# Reshaping a nanobody against a phosphocarrier protein

Our target is the phosphocarrier protein of an unclassified Halanaerobium: MIEKKIKIKNNNFLRAHYVAEFVNKSISYKSNITIAFDKKEVNAKNIIEVMNLRLDIDNKIEIKASGEDEKTAVIELKAFVNDETKTTNN

Our starting nanobody, numbered sequentially along its chain, is: QVQLVETGGGLVQAGGSLRLSCAASGNISRFYFWGWFRQAPGKQRELVAAIISGIPPSYADSVKGRFTISRDNTKGSVYLQMNSLKPEDTAVYYCAAVSEHSRSDSNDYWGRGTQVTVSS

Co-folded model of the target and the binder:
């Protein structure tokens, strides 16, 4: 099991498009992946649970992955959330 | 240009059923997400049922076993069958869809909503 703490830096998780992309990316991994926020723990592959977290700026979350590709999953999902790829992806 | 239009809302007694329809006009072949959101007065909008391509439909706990989302790819329509309705289901219901072209100016498409009122 690998886990990473992340501070949300934008309001993208309030947008359906962004959450759908995040969840679709999470589904592509074989690992079990969860998001912990505000004493809740949700399945990162469940669009309902992730959308309804309503993550916003300065929220602190923990992404946990357990499985064959757990390292890849955490690294790539953290990069997705931290927006480094979005500022260079034009 | 894609437009989403919801129909099928109305007034119904508790225990009753309604079927919501969401008709899309335009090319929807690149959509990979379809969902029904609802918003009750004084509450935040919540996603209650959703389809992502390649996986089974998902539901919020508050509606599991009572609501069913389905899609007709040939008609470009999405449906929400709502059974065993409760007063707590009273809300404006919105259809939403997301296209694969995340680089476009608009990836999210929303309907204007349809009112569902469940009386006790």

Every structure and every effect on binding described here is computed rather than measured.

## 1. Positions 103 and 108

We begin with two substitutions in the binder's CDR3 loop, R to S at position 103 and D to I at position 108. Predicted affinity decreases sharply.

In the parent, our best design so far, R103 only grazes target N90. D108, however, rests against target A16 and H17 and hydrogen-bonds to the H17 backbone. An isoleucine side chain cannot make that bond, so we might suspect position 108, but two residues change together and the mutant has no reliable pose to inspect.

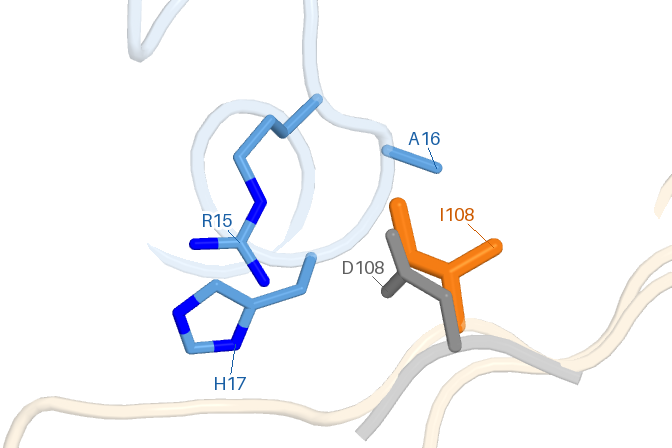
D to I at position 108, overlaid on the parent's pose, with the old side chain gray, the new one orange, and target R15, A16 and H17 blue. These views use one predicted model apiece and draw its polar contacts as dashes; only those that persist from model to model count as bonds in the text.

## 2. Positions 32 and 102

Next come Y to S at position 32 and S to H at position 102. Predicted affinity is about the same, so we keep the parent.

In CDR1, serine gives up the tyrosine's contact with target A20. In CDR3, histidine gains a hydrogen bond to target E21, where serine has no lasting partner. The effects may cancel, or both may be small.

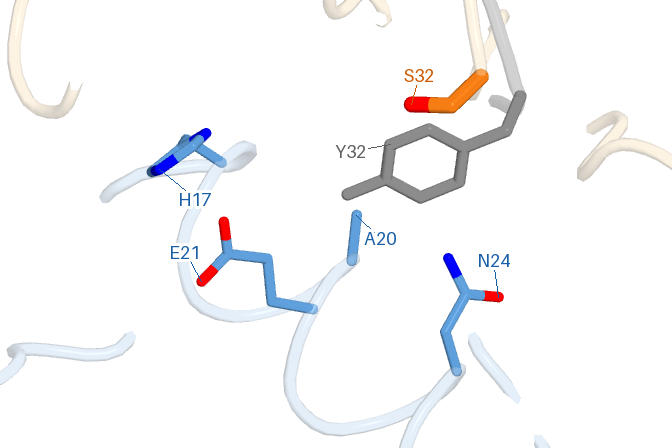
Y to S at position 32, beside target H17, A20, E21 and N24.

## 3. Positions 33 and 108

Now take F to L at position 33 with D to G at position 108. By the model, this mutant is far less likely to bind.

The parent's F33 ring lies against target A20 and I47. Leucine is smaller, and glycine removes the side chain that bonds to target H17. Either loss could matter, and since the mutant cannot be placed with confidence, its contacts are unknown.

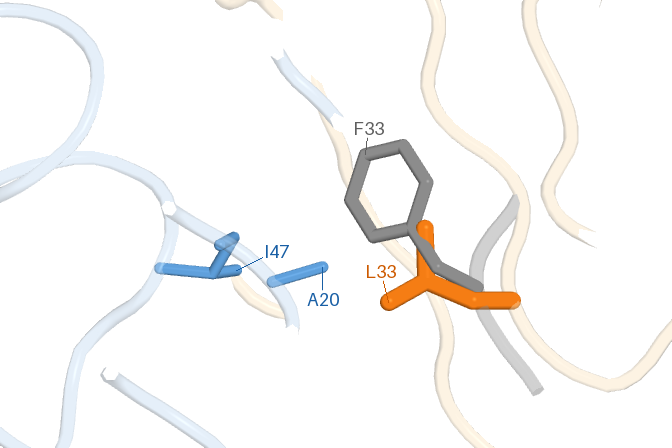
F to L at position 33, overlaid on the parent's pose beside target A20 and I47.

## 4. Positions 52 and 108

This mutant combines I to Y at position 52 with D to S at position 108, and predicted affinity falls steeply.

I52, in the parent's CDR2, makes a hydrophobic contact with target I47. Tyrosine may be too bulky there, while serine lacks aspartate's reach and charge. The new pose is uncertain, and we cannot divide the blame.

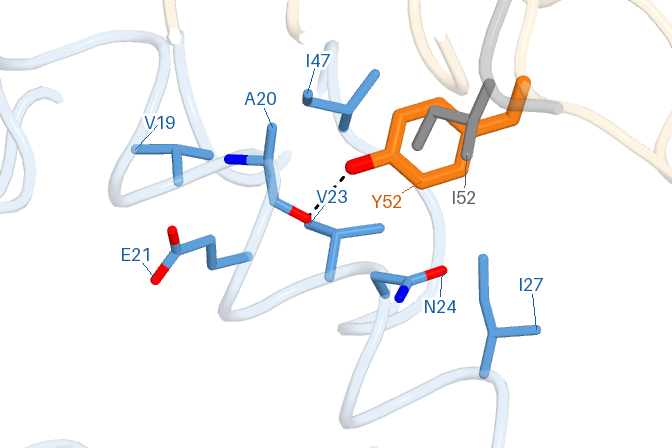
I to Y at position 52, with target residues including A20, V23, N24 and I47.

## 5. Position 102

Here is a single substitution, S to Q at position 102. It leaves predicted affinity essentially unchanged.

Neither side chain holds a contact with the target, so glutamine's extra length appears to buy nothing. Our parent is still the starting nanobody.

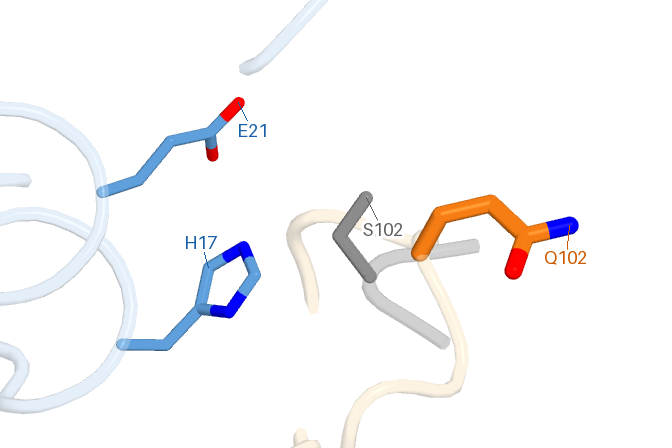
S to Q at position 102, with target H17 and E21.

## 6. Positions 55 and 101

We turn to I to Q at position 55 and H to D at position 101. Predicted affinity increases, and both substitutions go forward in a new parent.

Glutamine lies against target I27, as isoleucine does, so this contact can be made by a side chain with a polar tip. Position 101 has no stable target contact before or after. These contacts do not explain the gain, and neither substitution can claim it alone.

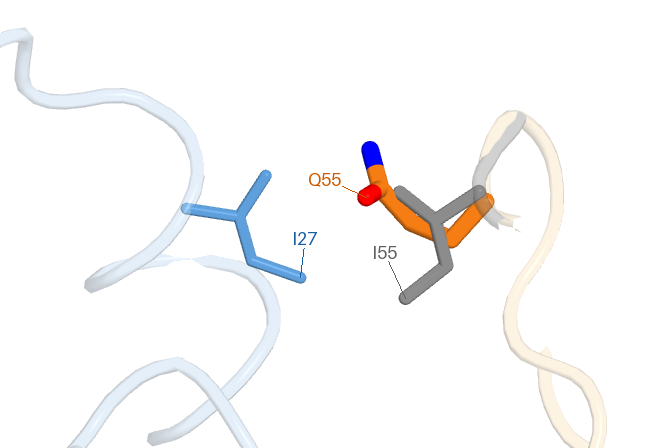
I to Q at position 55, next to target I27.

## 7. Position 105

With D to T at position 105, the binder is about as likely to bind as its parent, by the model.

Neither residue engages the target consistently, which probably explains why this CDR3 charge is dispensable. We keep the aspartate.

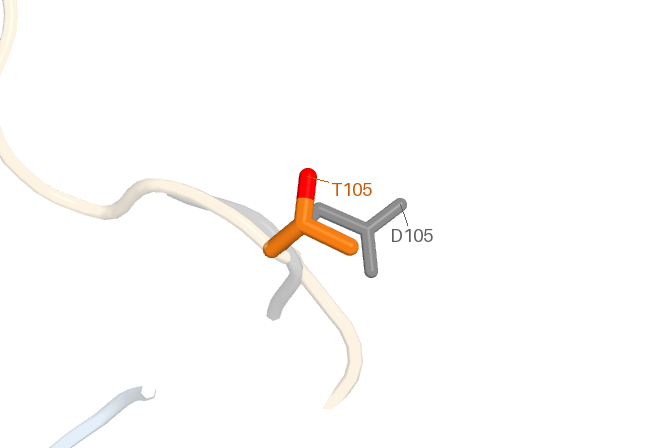
D to T at position 105, with no target residue near enough to draw.

## 8. Positions 107 and 108

Two neighbors change next, N to F at position 107 and D to G at position 108. The result is a large decrease in predicted affinity.

Both parent residues lean on target H17. The mutant puts a large ring in place of one, strips the hydrogen-bonding side chain from the other, and has no trustworthy pose. Every large loss so far involves position 108, though always alongside another substitution.

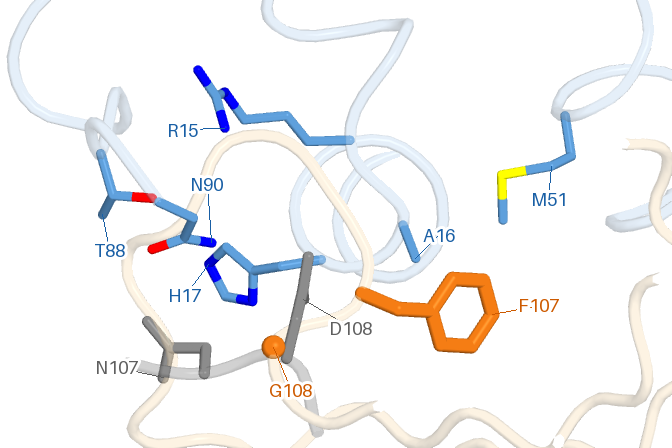
N to F at position 107 and D to G at position 108, overlaid on the parent's pose, with target residues including R15, A16 and H17.

## 9. Position 108

Now consider D to N at position 108, alone. Predicted affinity decreases greatly.

Asparagine is nearly the same size as aspartate, yet it only brushes target R15, A16 and H17. The hydrogen bond to the H17 backbone is gone, and the binder's N107 loses its packing against H17 too.

Why should so modest a change matter? Target A16 and H17 sit at the start of a helix, where exposed backbone NH groups tend to welcome a negative charge. A plausible inference is that this site needs the carboxylate, which also fits the mutants carrying isoleucine, glycine or serine here.

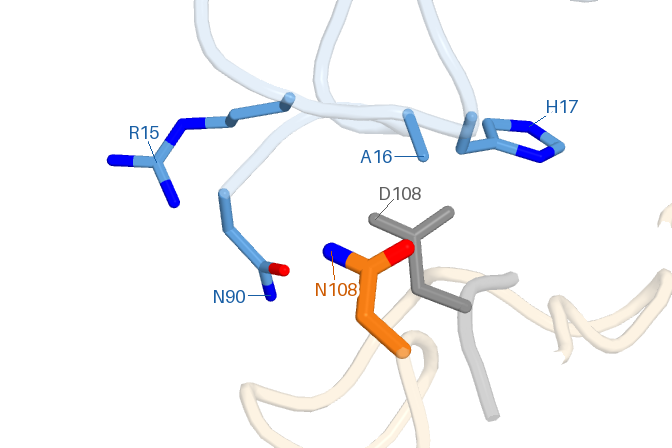
D to N at position 108, with target R15, A16, H17 and N90.

## 10. Positions 58 and 107

S to E at position 58 arrives together with N to D at position 107. Predicted affinity holds level, and the parent stays.

In CDR2, glutamate keeps serine's contact with target I48 and adds a hydrogen bond to target N46. Meanwhile, D107 scarcely reaches target H17, and the binder's F33 loses the contact it has with target M51 in this parent. Gains and losses may offset each other.

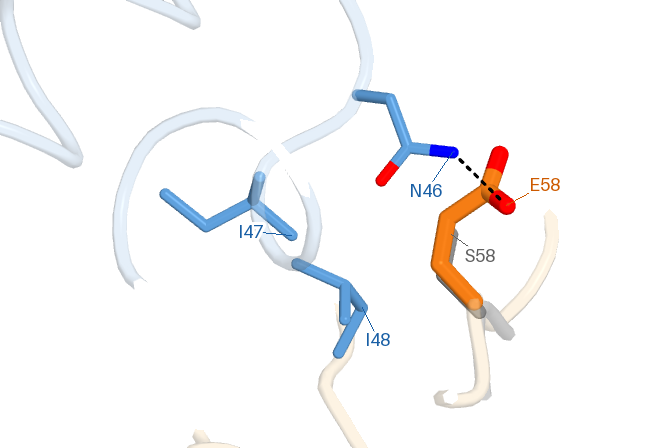
S to E at position 58, beside target N46, I47 and I48.

## 11. Position 32

What about Y to R at position 32? The model finds little difference in the likelihood of binding, so tyrosine remains.

In this parent, Y32 lies against target A20 and N24 and hydrogen-bonds to the backbone of target E21. Arginine sustains none of this, and binder F33 also loses target M51. The contacts would suggest a penalty, so they do not account for this result.

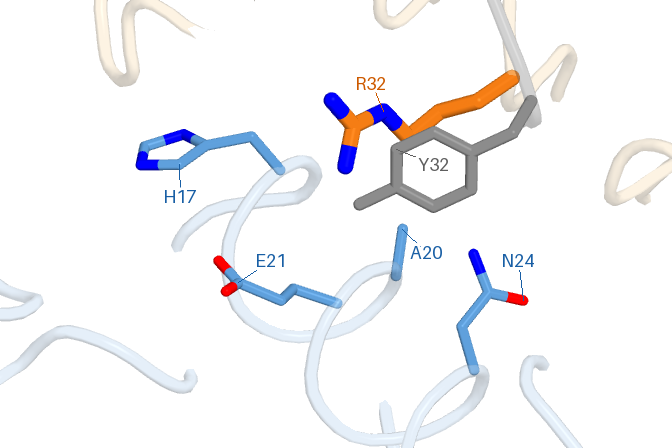
Y to R at position 32, with target H17, A20, E21 and N24.

## 12. Position 52

Next is I to L at position 52. The model makes this mutant more likely to bind, and it becomes the parent, retaining Q55 and D101.

The two side chains have the same atoms but branch at different points. Isoleucine contacts target V23 and I47, whereas leucine contacts V23 and N24. Elsewhere, binder F33 gives up target A20. Leucine's shape may simply fit better along the helix carrying V23 and N24.

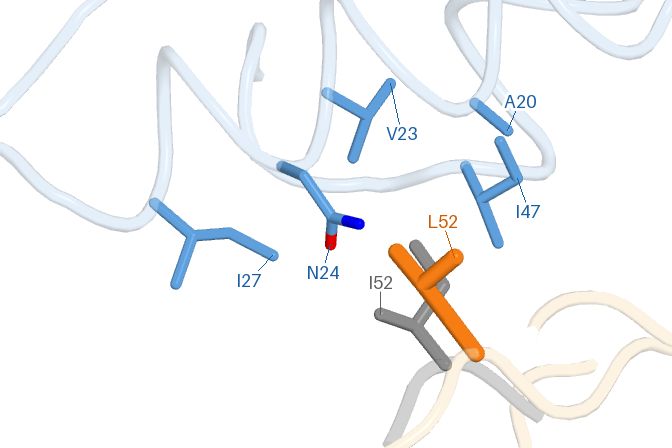
I to L at position 52, among target A20, V23, N24, I27 and I47.

## 13. Position 33

F to Y at position 33 adds a hydroxyl to the ring. Predicted affinity decreases, and we keep phenylalanine.

F33 meets both I47 and M51 of the target. Tyrosine retains only I47, and the binder's framework residue L47 loses its own contact with target I47. The hydroxyl probably sits poorly in this hydrophobic patch and disturbs the packing around it.

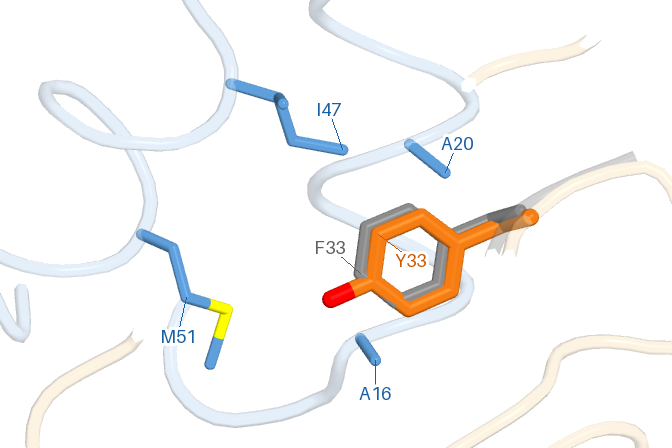
F to Y at position 33, with target A16, A20, I47 and M51.

## 14. Position 58

S to E at position 58 returns, this time alone. Predicted affinity hardly moves.

Both residues rest against target I48, and the hydrogen bond to target N46 seen in mutant 10 does not reappear. The charge seems tolerated without being useful, and serine stays.

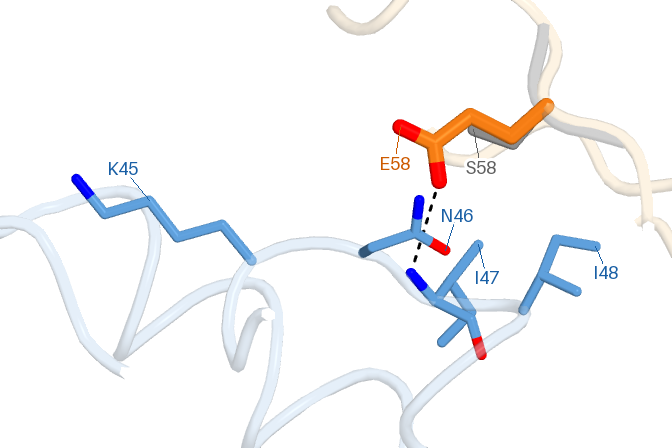
S to E at position 58, beside target K45, N46, I47 and I48.

## 15. Position 59

One residue along, we have Y to F at position 59, with no appreciable change in predicted affinity.

Either ring just skims target I48, suggesting that the hydroxyl does little at this edge of the interface. The parent is unchanged.

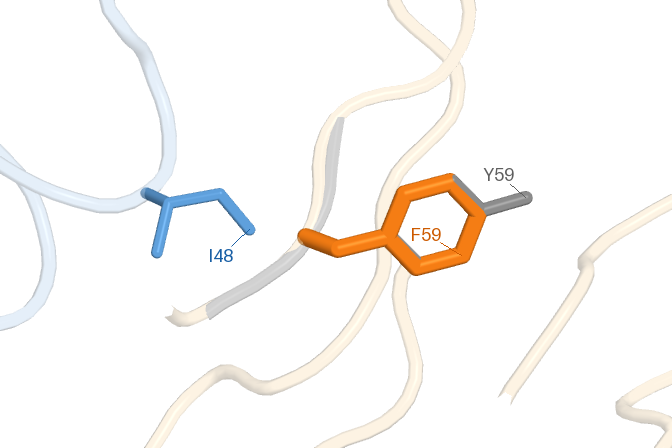
Y to F at position 59, near target I48.

## 16. Position 105

D to Y at position 105 gives a mutant that the model considers roughly as likely to bind as the parent.

Aspartate has no regular target partner, and tyrosine only grazes target N89. Framework Q44 gains a hydrogen bond to target R54, but with no evident benefit, so the substitution is not kept.

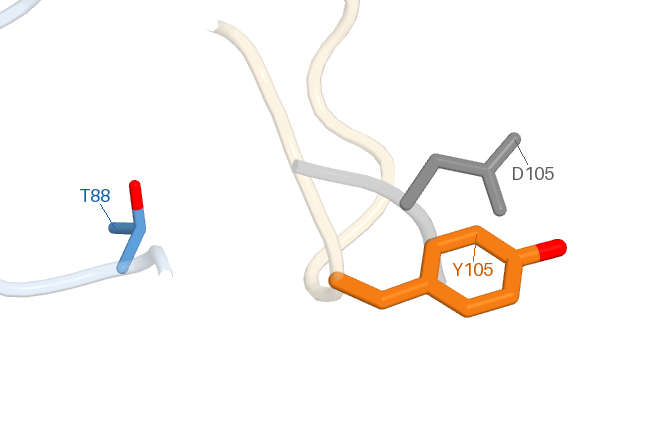
D to Y at position 105, with target T88.

## 17. Position 32

We see Y to R at position 32 again, now on the parent carrying L52. Predicted affinity stays about where it is, and tyrosine is retained.

Packing against target A20 gives way to glancing contacts with A20, E21 and N24, while binder Q44 gains a hydrogen bond to target R54. Together with mutants 2 and 11, this suggests that position 32 does not require a ring.

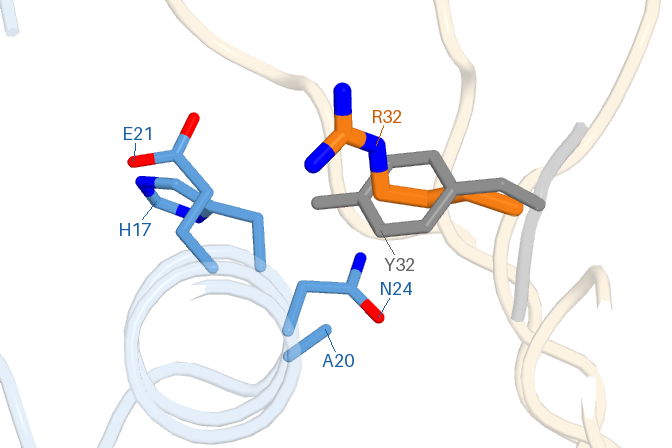
Y to R at position 32, near target H17, A20, E21 and N24.

## 18. Position 105

With D to Q at position 105, predicted affinity is much the same as the parent's.

Glutamine makes faint contact with target N89, where aspartate has no steady contact. Like threonine and tyrosine, it seems too peripheral here to matter, and we leave it behind.

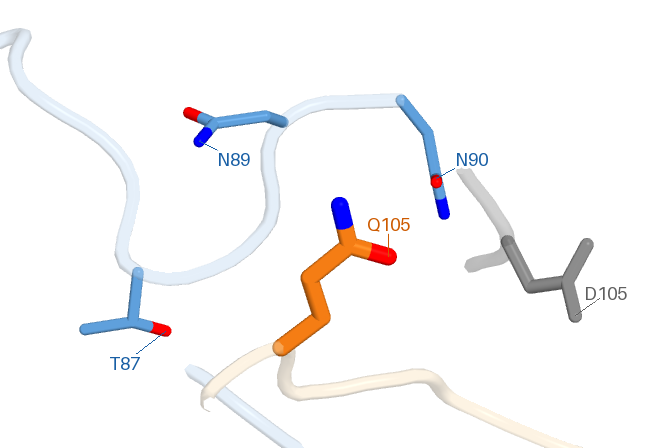
D to Q at position 105, with the parent overlaid on the mutant's pose near target T87, N89 and N90.

## What this target wants from a binder

The best design overall is mutant 12: QVQLVETGGGLVQAGGSLRLSCAASGNISRFYFWGWFRQAPGKQRELVAAILSGQPPSYADSVKGRFTISRDNTKGSVYLQMNSLKPEDTAVYYCAAVSEDSRSDSNDYWGRGTQVTVSS

It carries I to L at position 52, I to Q at position 55 and H to D at position 101. By the model, it is far more likely to bind than the starting nanobody, and its interface is confidently predicted.

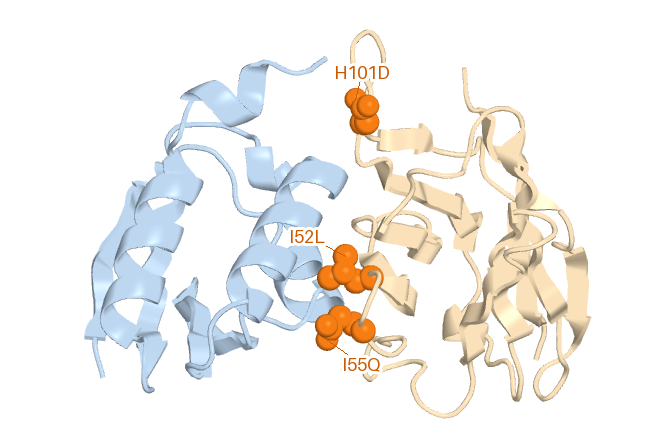
The final complex, with the target pale blue, the binder pale orange and the side chains changed at positions 52, 55 and 101 as orange spheres.

Above all, the predictions favor aspartate at binder position 108. In the final design it hydrogen-bonds to the backbones of target A16 and H17 and to the H17 side chain, with binder V98 and N107 packed alongside.

They also favor a hydrophobic surface over target I47, I48 and M51, supplied by binder F33, F37 and L47, with S58 also meeting I48. Binder R45 and L47 add backbone hydrogen bonds to target R54 and N52, respectively. The framework is never substituted, so its role rests on modelled contacts alone.

Against target V23 and N24, the predictions prefer leucine to isoleucine at position 52. Q55, facing target I27, and D101 are supported only as a pair. Positions 32, 58, 59, 102 and 105 accept the substitutions tried with little predicted effect.

What the predictions warn against is adding a hydroxyl to the ring at position 33 or giving up the carboxylate at position 108, even for an amide of nearly the same shape.